User: The target is a DUF4286 family protein from an Alphaproteobacteria bacterium.

Target sequence: MYVKVVQFTSTSKMQKDMLGAYLQNIWFPQLIELGALSCRYVSLDGTKSMMINMFPDEAIGDSVKVGREEQRNELVQQHKFTVFKGYSEYFLEK

Starting minibinder: MSRRKEEAIRRFIATLMKIMKEYIKELIEALEDDDDDHKSKDDDDDDLELSEDAQEIIDDLKDFFKDYVKQLSILLKFY

Here is the predicted structure of the unmutated complex.
Amino acid sequence: MYVKVVQFTSTSKMQKDMLGAYLQNIWFPQLIELGALSCRYVSLDGTKSMMINMFPDEAIGDSVKVGREEQRNELVQQHKFTVFKGYSEYFLEK
Amino acid sequence: MSRRKEEAIRRFIATLMKIMKEYIKELIEALEDDDDDHKSKDDDDDDLELSEDAQEIIDDLKDFFKDYVKQLSILLKFY
């Protein structure tokens, strides 16, 4: 499985809440339709949050990036974000 | 616009309205707890004259709402 983690630091608590609503209602459903296996949102302390999205492979995981550069540029005005990605090599699930 | 996209947008807006209502409620409750009401005894007074503290909270709400609408617009551009 290919894993993408995005950490966010929003400019305010309200911006964090608005981002969460967008991820929940718009972005995560789109990712699932495009082939994501799961999408998770984690609220952290203060204005920080993250999403953890899992894909079958890197090709599917990176396909959602095409043509999104303007979208990312507008988001960084309201949220700092850092992307981590890689294949899940070792895991156990219950 | 597809039915699925329209439904997603409706859920998004409904969620945002719920968040905004809760935030406004908290601000109003803070205003009510912070302020003893100095009502005039004059019953003919129709003017909305607010204390300096209440006016500051109203100004903060205006700024909050302006930022909220701005952020909603930016987020919707990506859909």
């Amino acid at each position: 499985m290919y894993v993408k983690v995005v950490q966010f630091t929003s400019t305010s608590k309200m911006q964090k809440d608005m981002l969460g609503a967008y991820l929940q209602n718009i972005w995560f459903p789109q990712l699932i339709e495009l082939g994501a296996l799961s999408c998770r949102y984690v609220s952290l302390d203060g204005t920080k949050s993250m999403m953890i999205n899992m894909f079958p492979d890197e090709a599917i995981g990176d396909s959602v990036k095409v043509g999104r550069e303007e979208q990312r540029n507008e988001l960084v005005q309201q949220h700092k974000f850092t992307v981590f990605k890689g294949y899940s090599e070792y895991f156990l699930e219950k | 616009m597809s039915r699925r996209k329209e439904e997603a947008i409706r859920r998004f807006i409904a969620t945002l309205m719920k968040i905004m209502k809760e935030y406004i409620k908290e601000l109003i409750e803070a205003l009510e707890d912070d302020d003893d009401d100095h009502k005039s005894k004059d019953d003919d007074d129709d003017d909305l004259e607010l204390s300096e503290d209440a006016q500051e909270i109203i100004d903060d709400l205006k700024d909050f709402f302006k930022d909220y609408v701005k952020q909603l617009s930016i987020l919707l551009k990506f859909y």

Reply: All structures and binding outcomes here are computed predictions, not measurements.

User: What happens with F12I and L16P in the binder's first helix?

Reply: This candidate ranks worse and cannot be placed reliably on the target. F12 originally rests against target A21, Y22, N25 and I26, and L16 against target M18. Isoleucine offers less surface and proline disrupts helices, so either could be responsible.

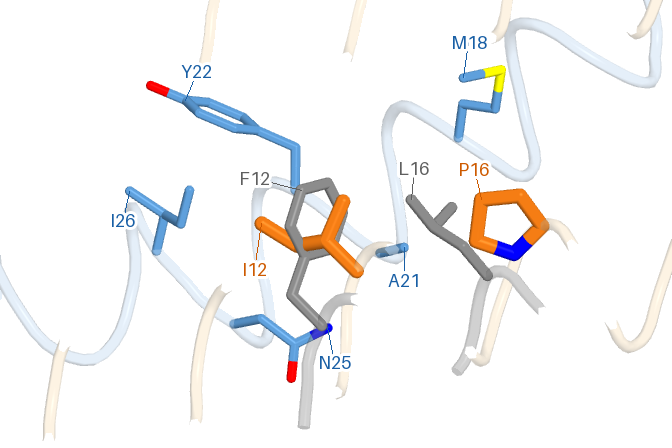
F12I and L16P near target M18, A21, Y22, N25 and I26, with old side chains gray, new ones orange and target residues blue. In every panel, a dashed line is a polar contact in that particular model; the description keeps to bonds found in a majority of the models.

User: What about T15S with F64E, in the second helix?

Reply: The ranking is essentially unchanged, so the starting design remains the parent. S15 keeps threonine's hydrogen bond to target N25 but loses its contact with A21. E64 trades packing against target M14 for a hydrogen bond to Q15, while binder L75 gains contacts with target Q71 and L75. These changes may cancel out.

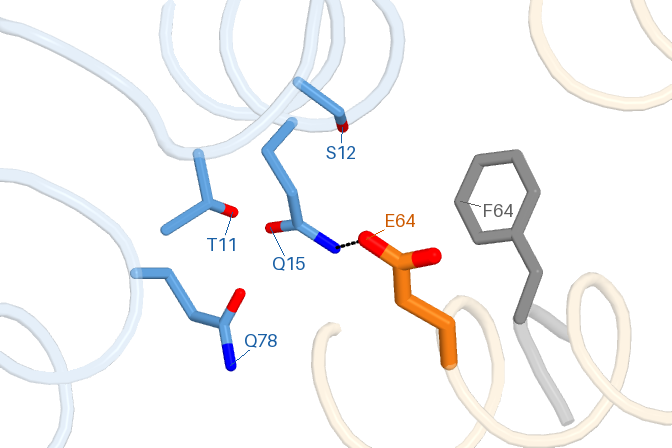
F64E near target T11, S12, Q15 and Q78, with the old binder overlaid on the new pose.

User: And T15S with D67H?

Reply: The modelled interface improves greatly, making this the parent. D67 only grazes target Q15, whereas H67 hydrogen-bonds to target E74 and Q78 and lies against Q78. Binder D63 also gains a hydrogen bond to target Q15, though binder Q71 loses its bond to Q78. S15 still bonds to target N25. Replacing an acid near E74 with a hydrogen-bond donor plausibly explains the gain, but neither substitution appears alone.

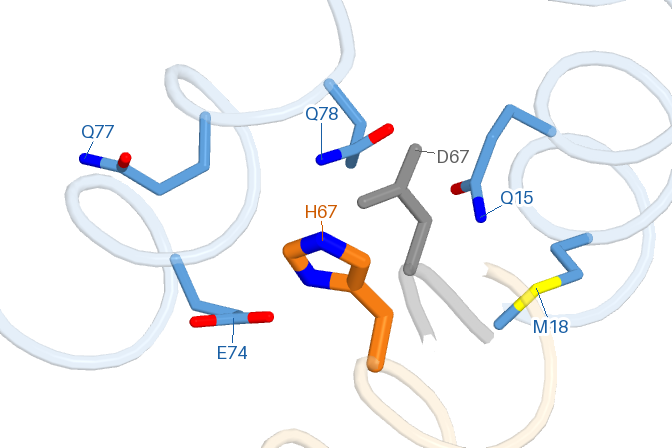
D67H near target Q15, M18, E74, Q77 and Q78, with the old binder overlaid on the new pose.

User: How do L31I and H67F fare?

Reply: They rank far worse. Position 31 has no steady target contact either way. F67 leans on target L75 but cannot make histidine's hydrogen bonds, and the bonds from binder D63 and Y79 to target Q15 and Q30 also vanish. A ring without polar atoms appears insufficient here.

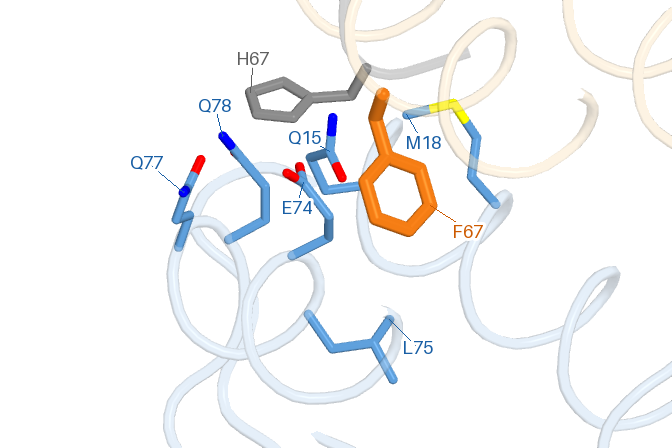
H67F near target Q15, M18, E74, L75, Q77 and Q78.

User: What do I19F and K77R do?

Reply: The modelled interface deteriorates. F19 sits against target D17 as isoleucine does, and R77 preserves the salt bridge to target E70. Elsewhere, binder L16 and Q71 gain contacts with target A21 and Y22, while binder F78 leaves target R68. These shifts do not clearly explain the decline.

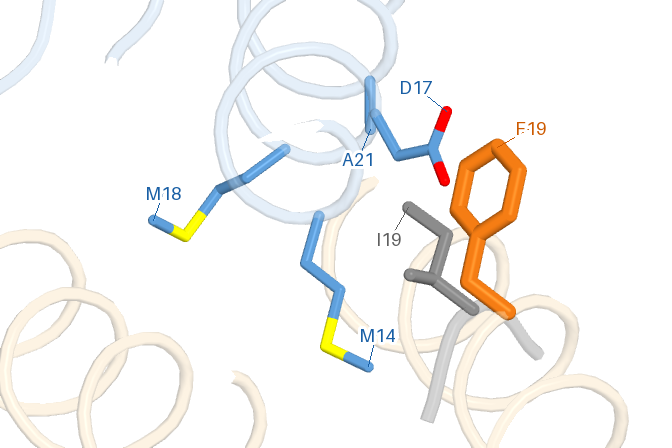
I19F near target M14, D17, M18 and A21.

User: Suppose the binder takes Q71E and F78W.

Reply: That candidate ranks worse. Binder Q71 makes only glancing contacts. E71 touches target L75 and hydrogen-bonds to its backbone, but brings a negative charge close to target E74, probably causing repulsion. W78 gives up phenylalanine's contact with target R68 and merely brushes Q30. The binder's salt bridge to target E70 and hydrogen bond to Q30 disappear too.

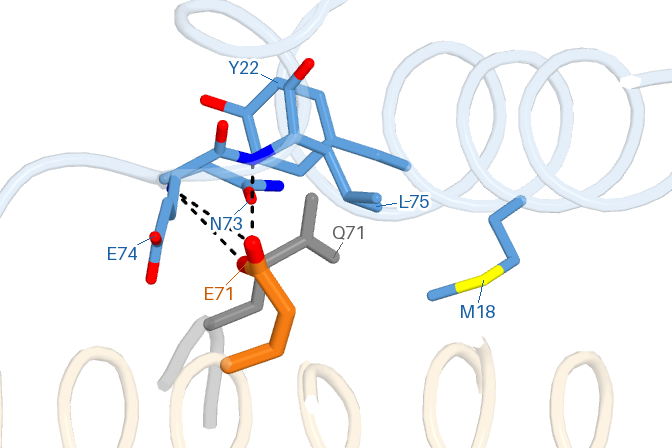
Q71E near target M18, Y22, N73, E74 and L75.

User: What about H67R and Y79S?

Reply: The ranking holds about level, and the parent stays. R67 replaces histidine's hydrogen bonds with a salt bridge to target E74 and lies along M18, Q77 and Q78. S79, in the binder's tail, loses tyrosine's hydrogen bond to target Q30. Both substitutions may be tolerated, or one may offset the other.

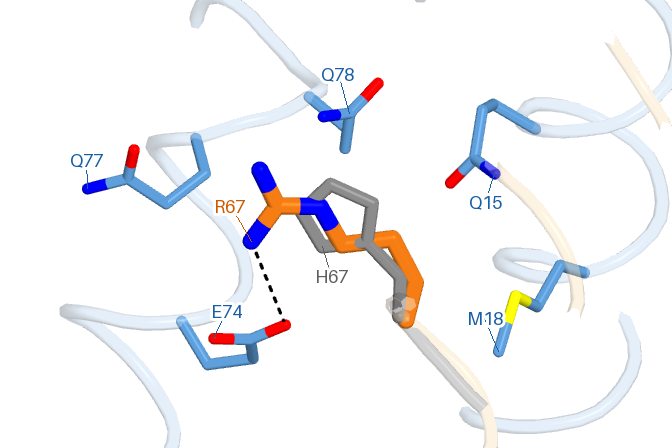
H67R near target Q15, M18, E74, Q77 and Q78.

User: How about D63N with L75H?

Reply: The modelled interface deteriorates sharply, leaving no dependable pose. In the parent, D63 hydrogen-bonds to target Q15, and binder L75 nestles against target I26 and Q71. A polar histidine may suit that partly greasy spot poorly, though removing the charge at 63 could also matter.

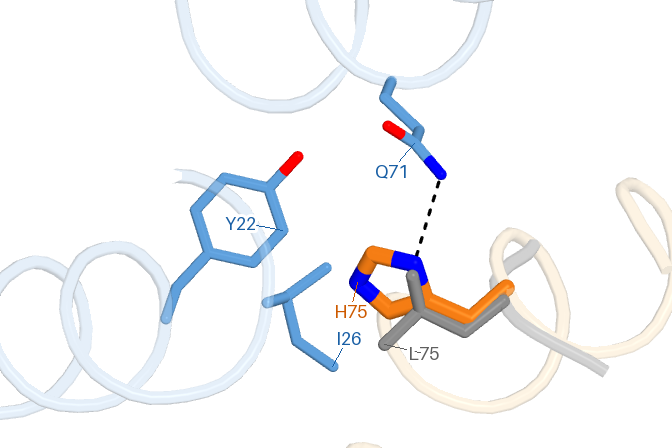
L75H near target Y22, I26 and Q71.

User: And F64Y with H67K?

Reply: This ranks far worse, and its placement is too uncertain to read new contacts. The parent's F64 covers target M14 and M18, where an added hydroxyl might be awkward. Flexible lysine may also fail to reproduce H67's bonds to target E74 and Q78. Since the arginine candidate holds level, positive charge alone is an unlikely explanation.

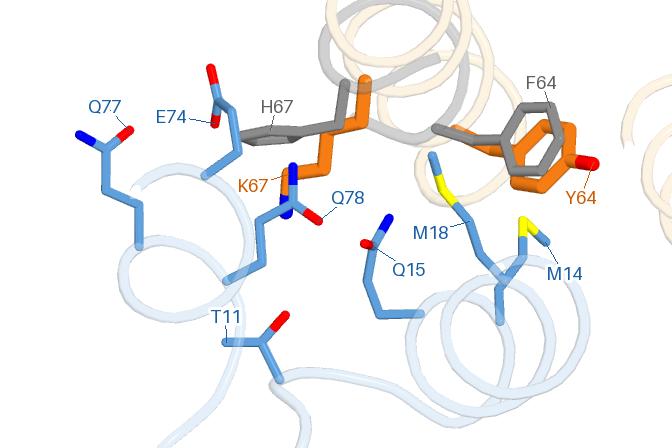
H67K and F64Y near target T11, M14, Q15, M18, E74, Q77 and Q78.

User: What comes of Y23H and F78S?

Reply: A large deterioration of the modelled interface. H23 retains tyrosine's contact with target M14 and hydrogen bond to D17, but loses the bond to K13. S78 makes no lasting contact where phenylalanine meets target R68. Both side chains shrink, so lost reach at either site could contribute.

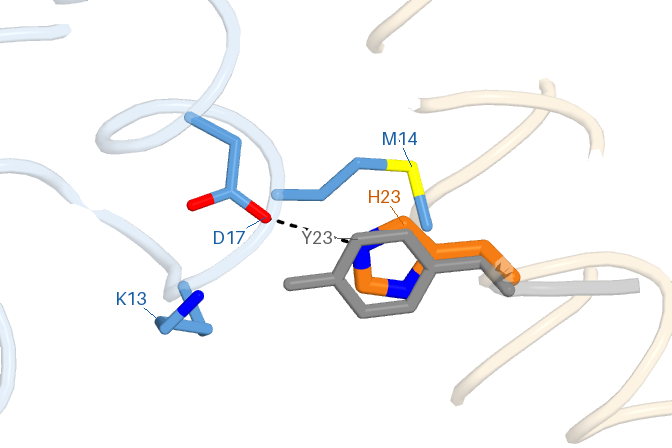
Y23H near target K13, M14 and D17.

User: What if E22K accompanies L31I?

Reply: The candidate ranks better and becomes the parent. E22 has no steady partner on the target, whereas K22 forms a salt bridge with target D17. Position 31 stays out of contact. The charge reversal is the likelier cause, although an effect of I31 within the binder remains possible.

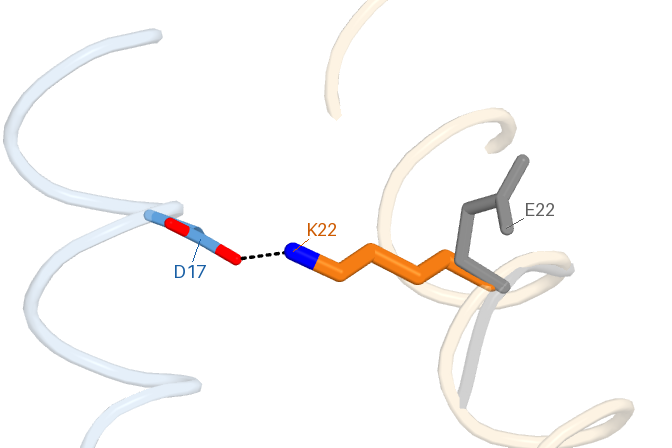
E22K beside target D17.

User: How do A8N and K70R compare with that?

Reply: The modelled interface improves, and both substitutions carry forward. A8 only skims target N25 and I26, while the larger N8 reaches P29. R70 keeps lysine's packing against target E74 and adds a salt bridge to it. Binder H67 and Y79 also gain contacts with target M18 and I26, respectively. Either substitution could be helping.

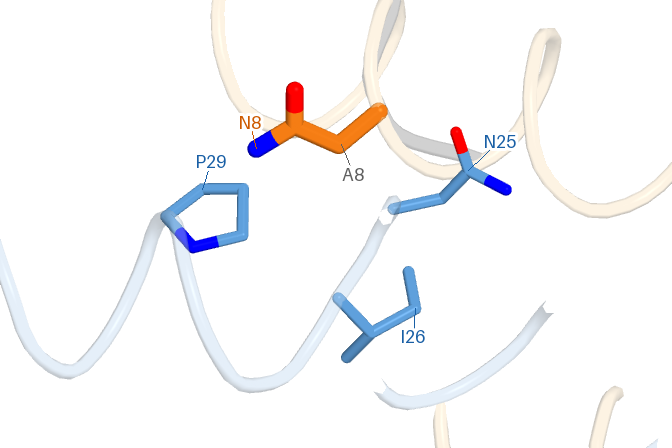
A8N near target N25, I26 and P29.

User: What about R11S and F78V?

Reply: Together they rank worse. S11 still touches target N25, as arginine does. V78, however, loses the contact F78 now makes with target E70, and binder Y79 slips off target I26. Valine may be too short, though the loss of arginine cannot be ruled out.

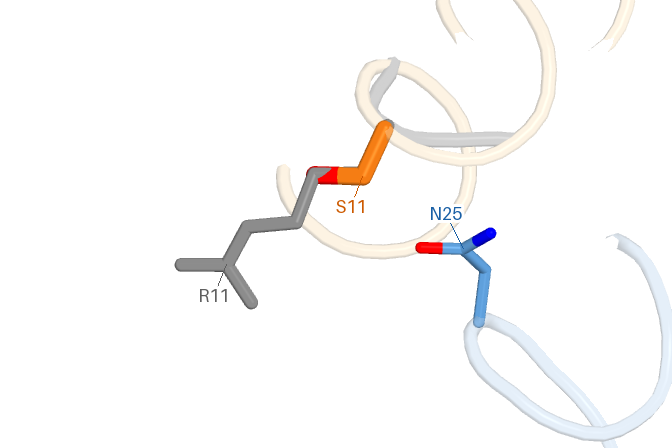
R11S beside target N25.

User: And M20L with Y68F?

Reply: This candidate ranks better and takes over as parent. Neither residue at 20 makes steady target contact, and both rings at 68 only graze target M18. The contacts do not explain the gain; better packing within the binder is one possibility.

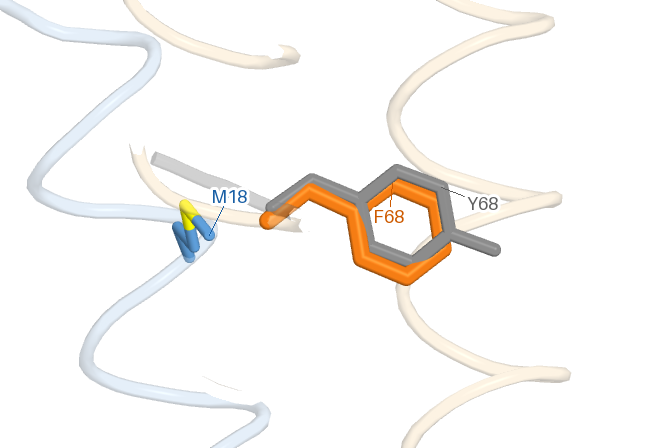
Y68F beside target M18.

User: What follows from D60A and F68L?

Reply: The modelled interface deteriorates. A60 still touches target M14, and L68 grazes M18 much as before. Binder I19 gains contact with target M14, and binder Y23 bonds to the backbone of target K13 and M14, but binder Y79 loses I26 and Q30. This suggests a shift that favors one end of the interface at the other's expense.

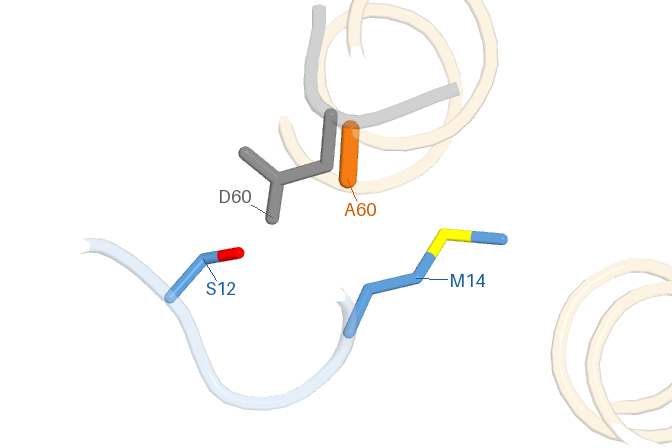
D60A near target S12 and M14.

User: How does R11N with F64E do?

Reply: It ranks far worse. N11 scarcely reaches target N25, which arginine lies against. E64 hydrogen-bonds to target S12 and Q15 and still touches M14, but loses M18. Binder D60 and L61 leave target M14, and binder R4 loses its salt bridge to target E33, despite some new packing elsewhere. The earlier F64E candidate holds level, so the cost may depend on this parent or on R11N.

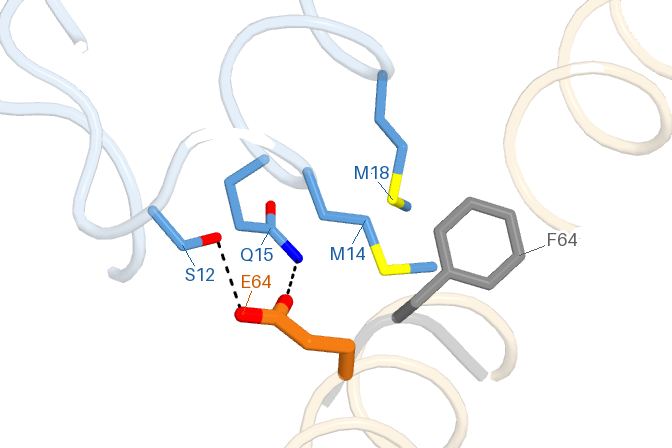
F64E near target S12, M14, Q15 and M18.

User: Which design is best overall?

Reply: The current parent, carrying A8N, T15S, M20L, E22K, L31I, D67H, Y68F and K70R. It ranks far better than the start, and its interface is predicted with confidence.

Final sequence: MSRRKEENIRRFIASLMKILKKYIKELIEAIEDDDDDHKSKDDDDDDLELSEDAQEIIDDLKDFFKHFVRQLSILLKFY

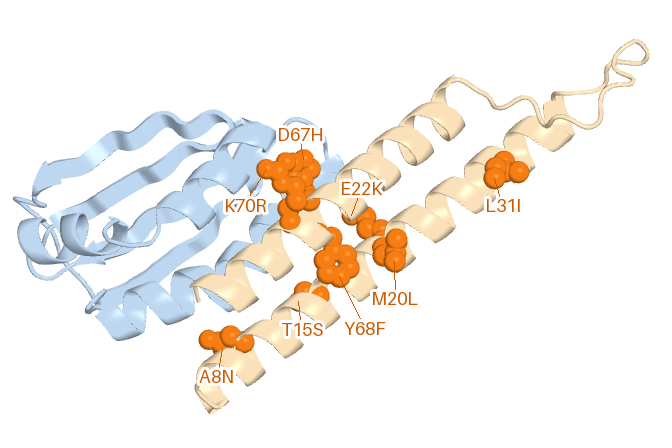
The final complex, with the target pale blue, the binder pale orange and side chains that differ from the start as orange spheres.

User: What does this target want from a binder?

Reply: The predictions favor a hydrophobic center with matched polar groups around it. Binder F12 covers target A21, Y22, N25 and I26. Binder L16 and F64 meet target M18, with F64 also covering M14, and binder L75 meets target I26.

Around these, the target's acids favor positive or hydrogen-bonding partners: binder R4 for E33, K22 and Y23 for D17, and H67 and R70 for E74. Histidine at 67, which also bonds to target Q78, accompanies the largest predicted gain, and arginine may be tolerated there. Binder S15 and D63 supply hydrogen bonds to target N25 and Q15, while N8, F78 and Y79 make peripheral contacts with target P29, E70 and Q30, respectively.

The predictions argue against acids near target E74, a purely nonpolar ring at 67, proline within the first helix, histidine at binder 75, and replacing F78. Because the substitutions come in pairs, each of these preferences remains an inference.